# Mutating an antibody Fv against a Micrococcales single-stranded DNA-binding protein

Target, single-stranded DNA-binding protein: MTNGVTITVVGWAATDPREVVGEGVPFTSFRVASTPRRYDARAGAWQDGRTEWFTVKAFRDTAVNVAGSVRKGDPVVVHGRLRTEEWDTESGPRTGLVVDAGAVGHDLSRGTAVFTRRTHATAEAPADTGAVTS

Starting Fv, numbered sequentially along each chain: VH: EVQLVESGGGLVKPGGSLKLSCAASGFTFSEAWMSWVRQSPEKRLEWVAEVDLNGDYTYYPDTLTGRFTISRDNAKNTLYLEMTSLRSEDTAMYYCASVFDLRLYWGQGTLVTVSA VL: DIVMTQSPSSLAVSVGEKVTMSCRSSQSLPVPGRDLNALAWFQQKPGQSPKMLIYWAKKRASGVPDRFTGSGSGTDFTLTISSVQAEDLAVYYCKQLFGSYTFGGGTKLEIK

Structure prediction before any mutation:
């Protein structure tokens, strides 16, 4: 029985993912900003709420796929375990929100994406009958 | 100083079970991905299992799925490997490994011998 | 499973000589959108646990001497030791990081 917080964040990538690193487990991270919109009946218009910032950390195959797929400005959905991190700065300790991602995807309510399955079928020399489409 | 100390190895008959432990110290255990890697008497290396920071996701090679279970207890800074239905080909040195702060650390290993 | 094949299985050289050993994978190991390959090299000295030398095919791990160089892409990868030292006596393994990790069979380096 594991305590903890699971969260889903809808927002956009504020940075490119860092180059994949890690000596034994692939690792990447990127920043996500989430700015909820609220309807203001007095103004008859939607208004931005407070932007929340998250550091998204991804490991293993997710890290590799994120590093190859997500770019700054992309709309994303991130699902994973929420925790806090503390670090020292010149102005004192800071606390940030971290999501250890189990899943990362493009938010298709904001556009389209081309999905490419990562396959292991490249060892045989397949008959290539592909047409040139230019 | 990062230390990983495996224990629980020994001699067991085919079909038997063992539970290995790896005691970790010198780093924040809950911030490390943990794994088991084994080395056969023929010196072949094989990844056995891996677990994320909180024990939410576990990973195994297809050949070992169903027989081995990795788990962790972050309150005790301990990694476990539960092995069941042991076979002679499971005879190996079992290493605990940790990825902390982007660096890979290995324990010294614990020997498991499966013999009639 | 991705099969990793190393050659030669063993070799012997004198101190100061250049050594090259190879690792072939049964499929390519690309990091999509990056010029990186999901391959690592490990060194295991007698009586010790393995130690990472190279990751992502060409990146040197912390504390690893400059004489160790990783290269290659696609399915063919190479570890080079530019000037072998006595302490380099070890078995060298490649490992793919592309999913269900697999190791090569090792290359044993002996010093004459």
């Amino acid at each position: 029985m594991t305590n903890g917080v699971t969260i889903t964040v809808v927002g956009w990538a504020a940075t490119d993912p860092r180059e994949v690193v890690g000596e034994g487990v692939p690792f990447t991270s990127f920043r996500v900003a989430s700015t909820p919109r609220r309807y203001d009946a007095r103004a008859g218009a939607w208004q931005d709420g407070r932007t929340e910032w998250f550091t998204v950390k991804a490991f293993r195959d997710t890290a590799v796929n994120v590093a190859g797929s997500v770019r700054k400005g992309d709309p994303v959905v991130v699902h994973g375990r929420l925790r806090t991190e503390e670090w020292d700065t010149e102005s004192g300790p800071r606390t940030g929100l971290v999501v250890d991602a189990g899943a990362v995807g493009h938010d298709l309510s904001r556009g389209t994406a081309v999905f490419t399955r990562r396959t292991h079928a490249t060892a045989e020399a397949p008959a290539d009958t592909g047409a040139v489409t230019s | 100083e990062v230390q990983l100390v495996e224990s629980g190895g020994g001699l067991v008959k085919p079909g038997g079970s063992l539970k290995l432990s790896c005691a970790a110290s010198g780093f924040t255990f809950s911030e490390a991905w943990m794994s088991w890697v084994r080395q056969s008497p023929e010196k072949r290396l094989e990844w056995v299992a891996e677990v994320d920071l909180n024990g939410d996701y576990t990973y195994y090679p297809d050949t070992l799925t169903g027989r081995f279970t990795i788990s962790r207890d972050n309150a005790k800074n301990t990694l476990y490997l539960e092995m069941t239905s042991l076979r002679s080909e499971d005879t190996a040195m079992y290493y605990c490994a940790s990825v902390f702060d982007l660096r890979l650390y290995w324990g010294q290993g614990t020997l498991v011998t499966v013999s009639a | 499973d991705i099969v990793m094949t190393q050659s030669p299985s063993s070799l012997a050289v004198s101190v100061g000589e250049k050594v090259t050993m190879s690792c072939r994978s049964s499929q390519s190991l690309p990091v999509p959108g990056r010029d990186l390959n999901a391959l690592a090299w490990f060194q295991q000295k007698p009586g010790q646990s393995p130690k990472m030398l190279i990751y992502w095919a060409k990146k040197r791990a912390s504390g690893v001497p400059d004489r160790f160089t990783g290269s290659g892409s696609g399915t063919d990868f190479t570890l080079t030791i530019s000037s072998v030292q006595a302490e380099d006596l070890a078995v060298y393994y490649c490992k793919q990081l592309f999913g269900s990790y697999t190791f090569g069979g090792g290359t044993k380096l002996e010093i004459k």

Every structure and outcome here comes from prediction, and no affinity was measured.

## Round 1

VH N54Q, in CDR-H2, was predicted to be tolerated, with essentially no change. Glutamine lay against target R81 just as asparagine had, so the longer amide apparently added little. The starting design remained the current lead.

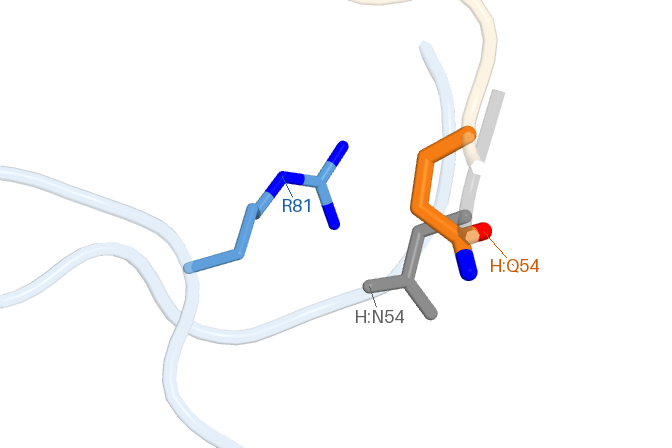
VH N54Q beside target R81, with the old side chain gray, the new one orange and target residues blue. Here and below, any dashes link polar atoms that lie close in one sampled model; only those that persist from model to model count as bonds in the text.

## Round 2

VH W33L, in CDR-H1, was predicted to be damaging and was dropped. The tryptophan had covered target V25, F59 and R60, whereas the leucine variant could not be placed reliably. Leucine is hydrophobic too, but probably lacked the broad aromatic face needed to span this patch.

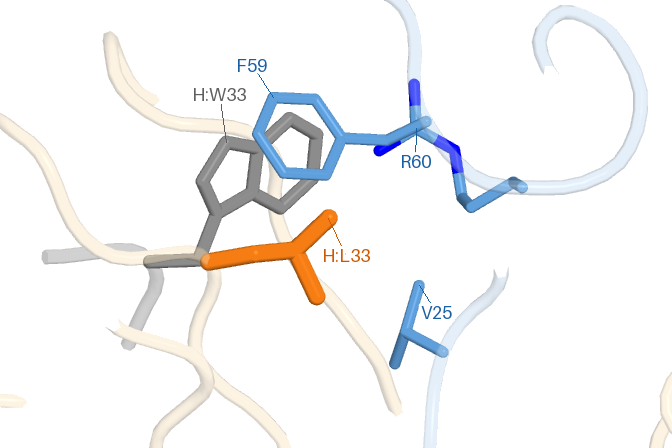
VH W33L with target V25, F59 and R60.

## Round 3

VH Y57E, L102I and L104S with VL P32V were computed to be unfavorable and were discarded. In CDR-H3, L102 had contacted target V21, G22 and F27, L104 had rested on G24, and both had hydrogen-bonded to E23 through their backbones. VH Y57 and VL P32 were peripheral. Disturbed CDR-H3 packing is a plausible cause, although no dependable model emerged.

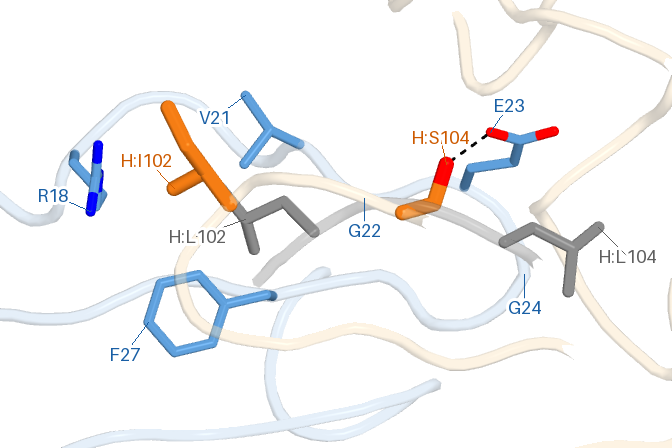
VH L102I and L104S with target V21, G22, E23, G24 and F27.

## Round 4

A variant combining VH D56E, Y59F and L104F with VL G99R was predicted to bind far worse and was rejected. VH D56 had formed a salt bridge with target R81, Y59 had leaned on R60, and L104 on E23 and G24. VL G99 had only grazed target D61. Even conservative changes alter reach and bulk, but the binding mode was too uncertain to single one out.

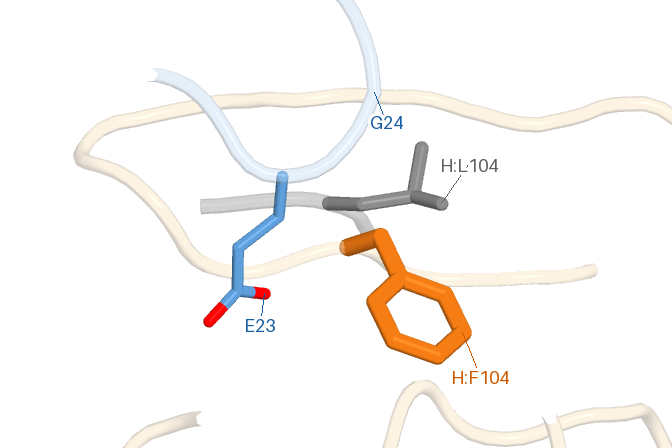
VH L104F with target E23 and G24.

## Round 5

VH E50D and Y59I with VL G33A and Y101W were predicted to be severely damaging, leaving the current lead unchanged. VL G33 had been marginal, but the others surrounded target R60: VH E50 supplied a salt bridge, VH Y59 packing and VL Y101 a hydrogen bond. No reliable complex was obtained, perhaps because a shorter acid and reshaped neighbors no longer fitted the arginine.

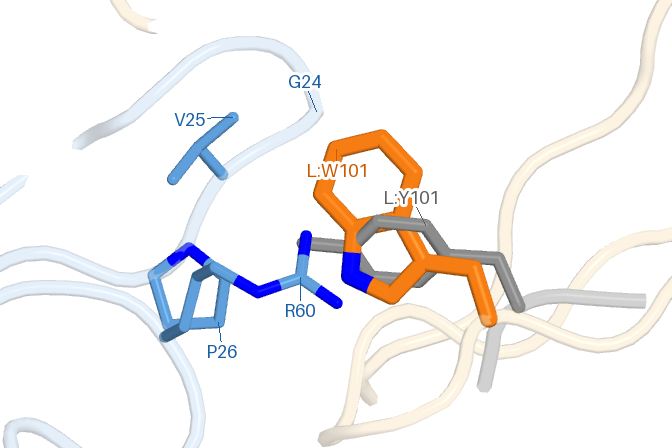
VL Y101W with target V25, P26 and R60.

## Round 6

VH S35P, V99R and L104F with VL L97F were predicted to be advantageous, and this variant became the current lead.

VH V99 had simply rested on target G24 and V25. Arginine hydrogen-bonded to the backbone of E23 and V25 and lay along V25, F27 and F59, a good use of its polar tip and long aliphatic stem. VH P35 newly reached V25, while VH F104 stayed against E23 and G24 without the earlier hydrogen bond. VL F97 met target G22 and P26, where leucine had hardly engaged.

The Fv shifted, pairing VH D101 with target K57 and pulling VH L102 off V21–E23. A closer grip on this loop probably helped, though no mutation could be credited alone.

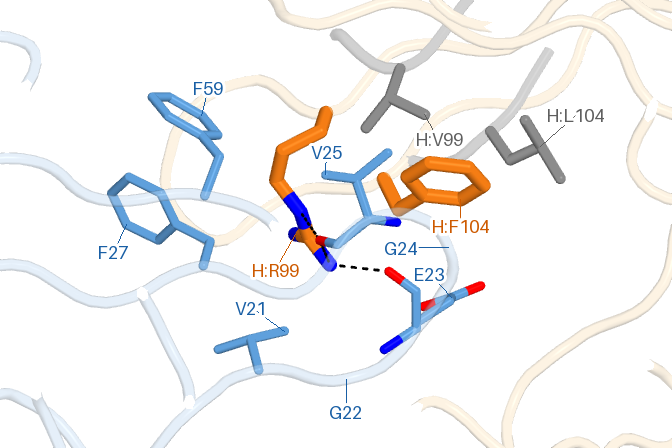
VH V99R and L104F with target E23, G24, V25, F27 and F59.

## Round 7

With VL V31T, in CDR-L1, the Fv was predicted to bind far better, and the mutation was carried forward. Threonine only brushed target V64, which valine had contacted firmly, so local packing did not explain the gain. It may have come from rearrangements elsewhere: VL R34 replaced VL K59 as the salt-bridge partner of target E19, VH L102 reached V20, and VL A40 met G22.

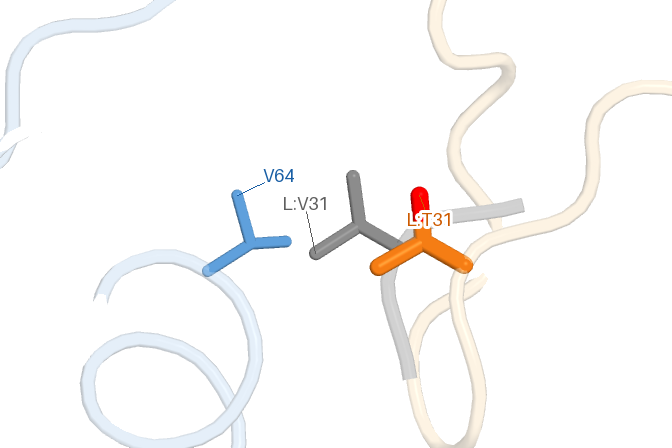
VL V31T beside target V64.

## Round 8

VH R99V and F104L with VL R34K and F97L were computed to be strongly unfavorable and were not kept. The set reversed most of round 6, removing the arginine's hydrogen bonds and both phenyl rings from the target's V21–V25 stretch. It also altered the partner of target E19. The model was inconclusive, but a loosened hold on the loop seems likely.

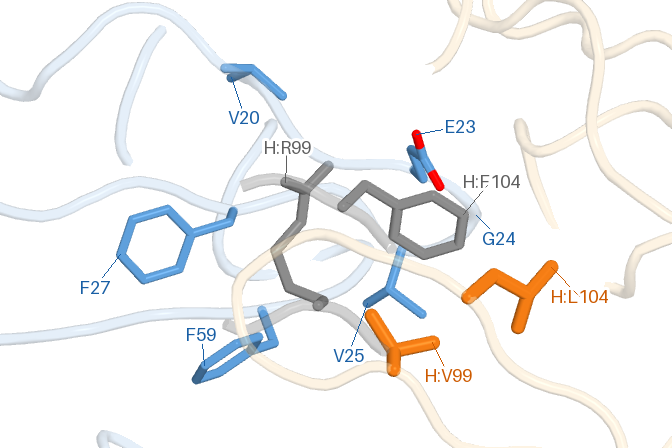
VH R99V and F104L with target E23, G24, V25, F27 and F59.

## Round 9

Much worse binding was predicted for VH L102S and F104E with VL P32V and F97L, so the current lead stood. VH L102 had touched target R18, V20 and F27, VL P32 had met T116 and R118, and VL F97 had covered V21 and G22. No trustworthy arrangement emerged. Hydrophobic contact was probably lost, and glutamate in place of VH F104 may have repelled target E23.

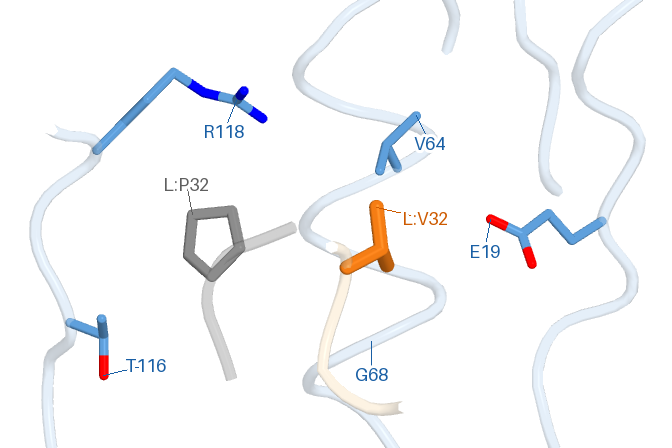
VL P32V laid onto the earlier design's pose, with target V64, T116 and R118.

## Round 10

VH W33D with VL T31G, P32F and K95R was predicted to be highly damaging and was set aside. Aspartate removed the ring covering target V25, F59 and R60, a likely liability given round 2. The VL mutations replaced the lysine bonded to the target G22 backbone and may have reshaped CDR-L1 near V64 and R118. Their shares were unclear without a credible model.

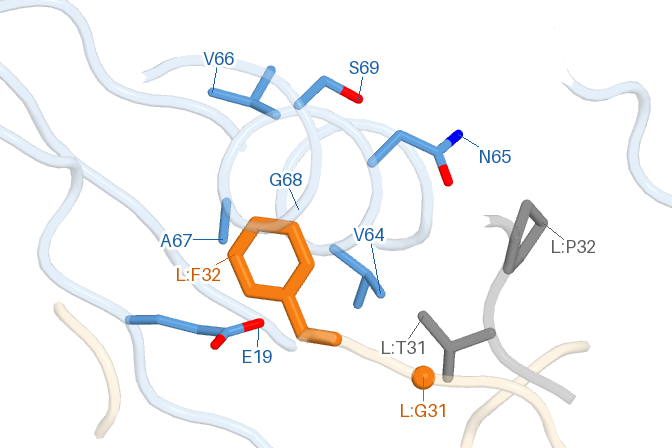
VL P32F and T31G laid onto the earlier design's pose, with target E19, V64, A67 and G68.

## Round 11

VH W33G and R99L with VL G33R and F97Y were computed to be very unfavorable and were abandoned. VH W33 and R99 had shared target V25 and F59. Glycine offers no side chain, and leucine cannot reproduce arginine's hydrogen bonds. The VL changes added bulk near target T116 and a hydroxyl near V21 and G22. The complex was poorly defined, leaving these explanations tentative.

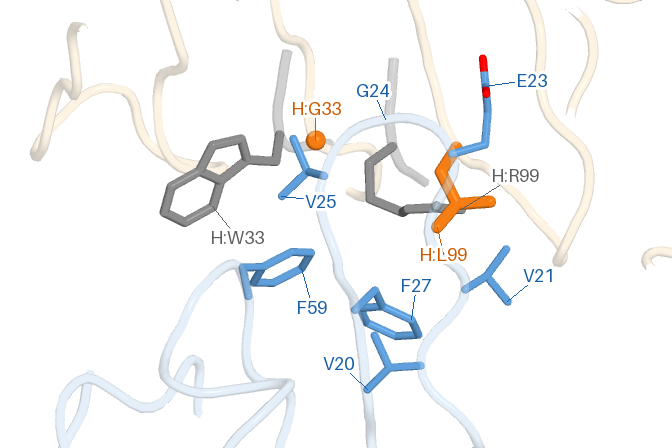
VH R99L and W33G with target E23, V25, F27 and F59.

## Round 12

The combination of VH P35R, E50Y and F104I with VL Y101W was predicted to bind far worse and went no further. It removed the acid paired with target R60, changed the rings against E23, G24 and P26, and introduced a long cation near V25. Crowding and lost charge pairing could both have contributed, though the Fv could not be positioned with confidence.

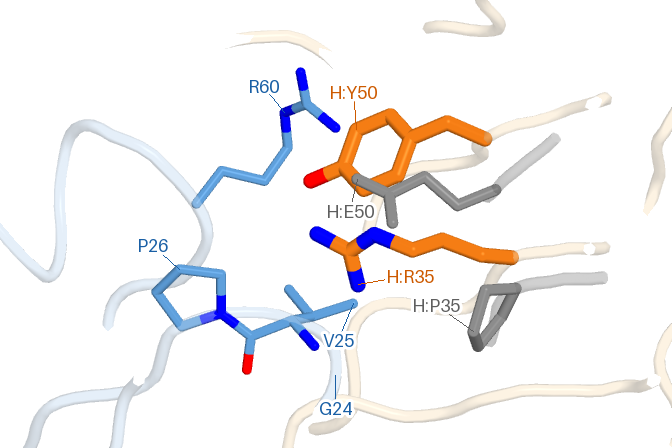
VH E50Y and P35R laid onto the earlier design's pose, with target G24, V25, P26 and R60.

## Round 13

VH E31R, Y59Q, R99I and L102A were predicted to be severely damaging and were rejected. E31 had paired with target R83, despite lying near E85, so arginine there risked repulsion. The other changes removed the ring against target R60, the side chain bonded to the loop backbone, and bulk against V20 and F27. No reliable structure distinguished these effects.

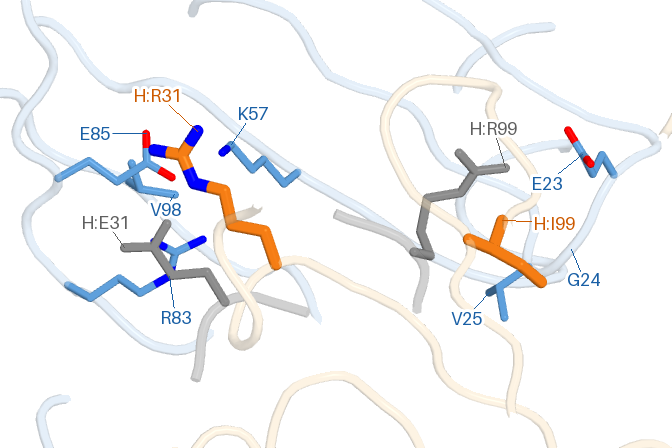
VH R99I and E31R laid onto the earlier design's pose, with target E23, V25, R83 and E85.

## Round 14

VH P35L, Y59F and L102A with VL F97N were computed to be strongly unfavorable, and the current lead was retained. VH P35 had skimmed target V25 and VH Y59 had flanked R60. Although the modelled placement was doubtful, shrinking VH L102 and making VL F97 polar plausibly stripped hydrophobic cover from target V20–G22 and F27.

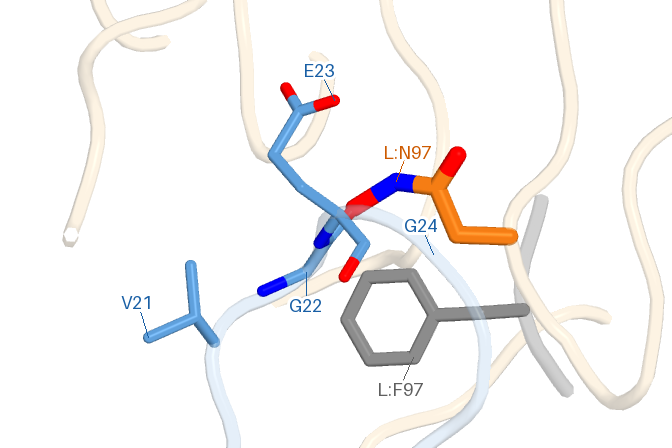
VL F97N with target V21, G22, E23 and G24.

## Round 15

VL R34K alone was predicted to bind worse and was not adopted. Arginine had formed a salt bridge with target E19 and touched G68, whereas lysine hydrogen-bonded to the backbone of A67. The Fv moved, VL K59 reclaimed target E19, and contacts from VH L102 to V20 and VL W56 to V21 disappeared. In this setting, preserving the charge was apparently insufficient.

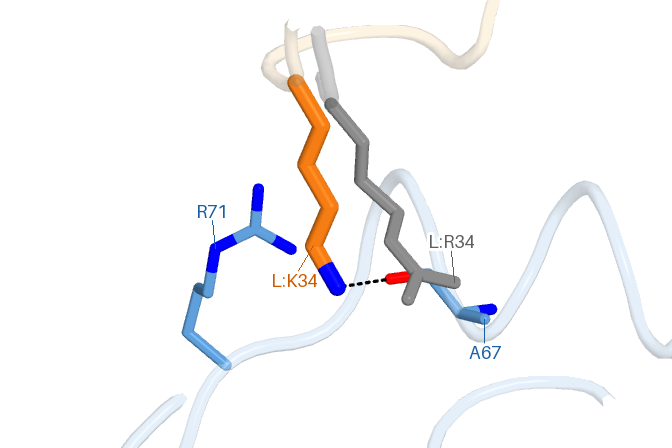
VL R34K, with the old binder laid onto the new pose, beside target A67 and R71.

## Round 16

VL F98H, in CDR-L3, was predicted to be highly damaging and was discarded. Histidine kept the backbone hydrogen bond to target R118 but lost phenylalanine's packing against it. VL R34 also left target E19 and sat near the like-charged R71, while VH L102 lost V20. The larger, nonpolar ring may therefore have steadied the wider interface.

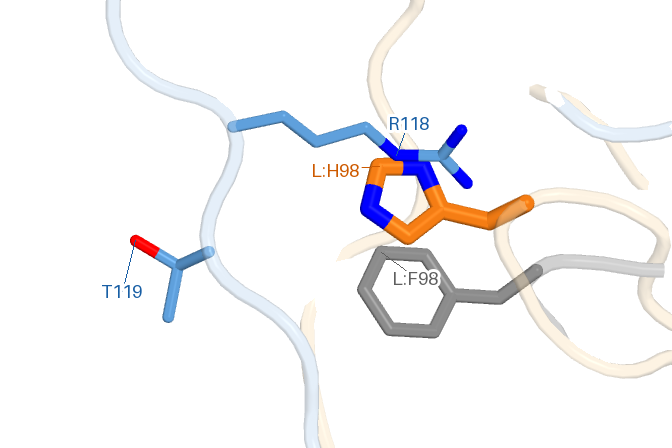
VL F98H with target R118 and T119.

## Round 17

VH N54Q with VL T31Y, R34K and A38L was predicted to be advantageous and became the current lead.

Where VL T31 had just grazed target V64, tyrosine hydrogen-bonded to E19 and the V20 backbone and rested against helical A67. VL K34 kept the E19 salt bridge, albeit near R71. VH Q54 added a hydrogen bond to target T2 while staying on R81, and VL L38 came lightly against V64. As the Fv shifted, VL P32 moved from target R118 to V64.

Earlier, N54Q alone had been neutral and R34K alone unfavorable. Tyrosine's bridging of loop and helix is thus an attractive explanation, but it was never isolated.

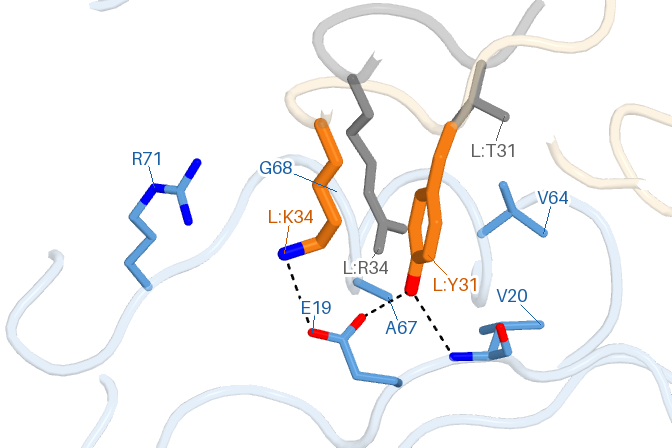
VL R34K and T31Y with target E19, V20, V64, A67 and R71.

## The final design

The round 17 variant was the best overall, with a confidently modelled interface and far better predicted binding than the start. It carried VH S35P, N54Q, V99R and L104F, and VL V31Y, R34K, A38L and L97F.

Final sequence: VH: EVQLVESGGGLVKPGGSLKLSCAASGFTFSEAWMPWVRQSPEKRLEWVAEVDLQGDYTYYPDTLTGRFTISRDNAKNTLYLEMTSLRSEDTAMYYCASRFDLRFYWGQGTLVTVSA VL: DIVMTQSPSSLAVSVGEKVTMSCRSSQSLPYPGKDLNLLAWFQQKPGQSPKMLIYWAKKRASGVPDRFTGSGSGTDFTLTISSVQAEDLAVYYCKQFFGSYTFGGGTKLEIK

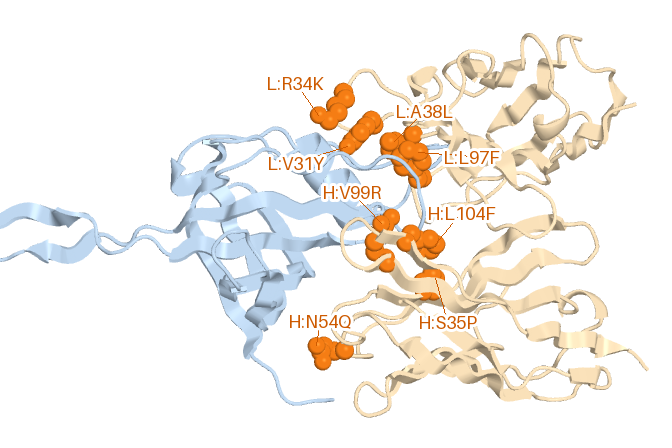
The final complex, with the target pale blue, the binder pale orange and side chains that differ from the start as orange spheres.

## What this target wants

The predictions favor a binder that encloses the target's E19–P26 loop and covers neighboring F27, F59 and R60. The best design offered hydrogen-bond donors to the loop backbone from VH R99 and VL Y31, W56 and K95, with hydrophobic bulk from VH L102 and F104 and VL F97. Single mutations most directly supported large aromatics at VH 33, over target V25, F59 and R60, and at VL 98, against target R118.

Around this core, the models favor acids at VH 31, 50, 56 and 101, facing target R83, R60, R81 and K57 respectively. They also favor a cation at VL 34 that reaches target E19, with lysine succeeding only alongside other mutations. At VL 31, threonine outperformed valine, and tyrosine suited the final combination.

The predictions argue against shrinking the aromatic anchors and, less directly because those mutations came in groups, against putting small or acidic residues at VH 102 and 104, replacing VH R99 with an aliphatic residue, or disrupting the side chains around target R60.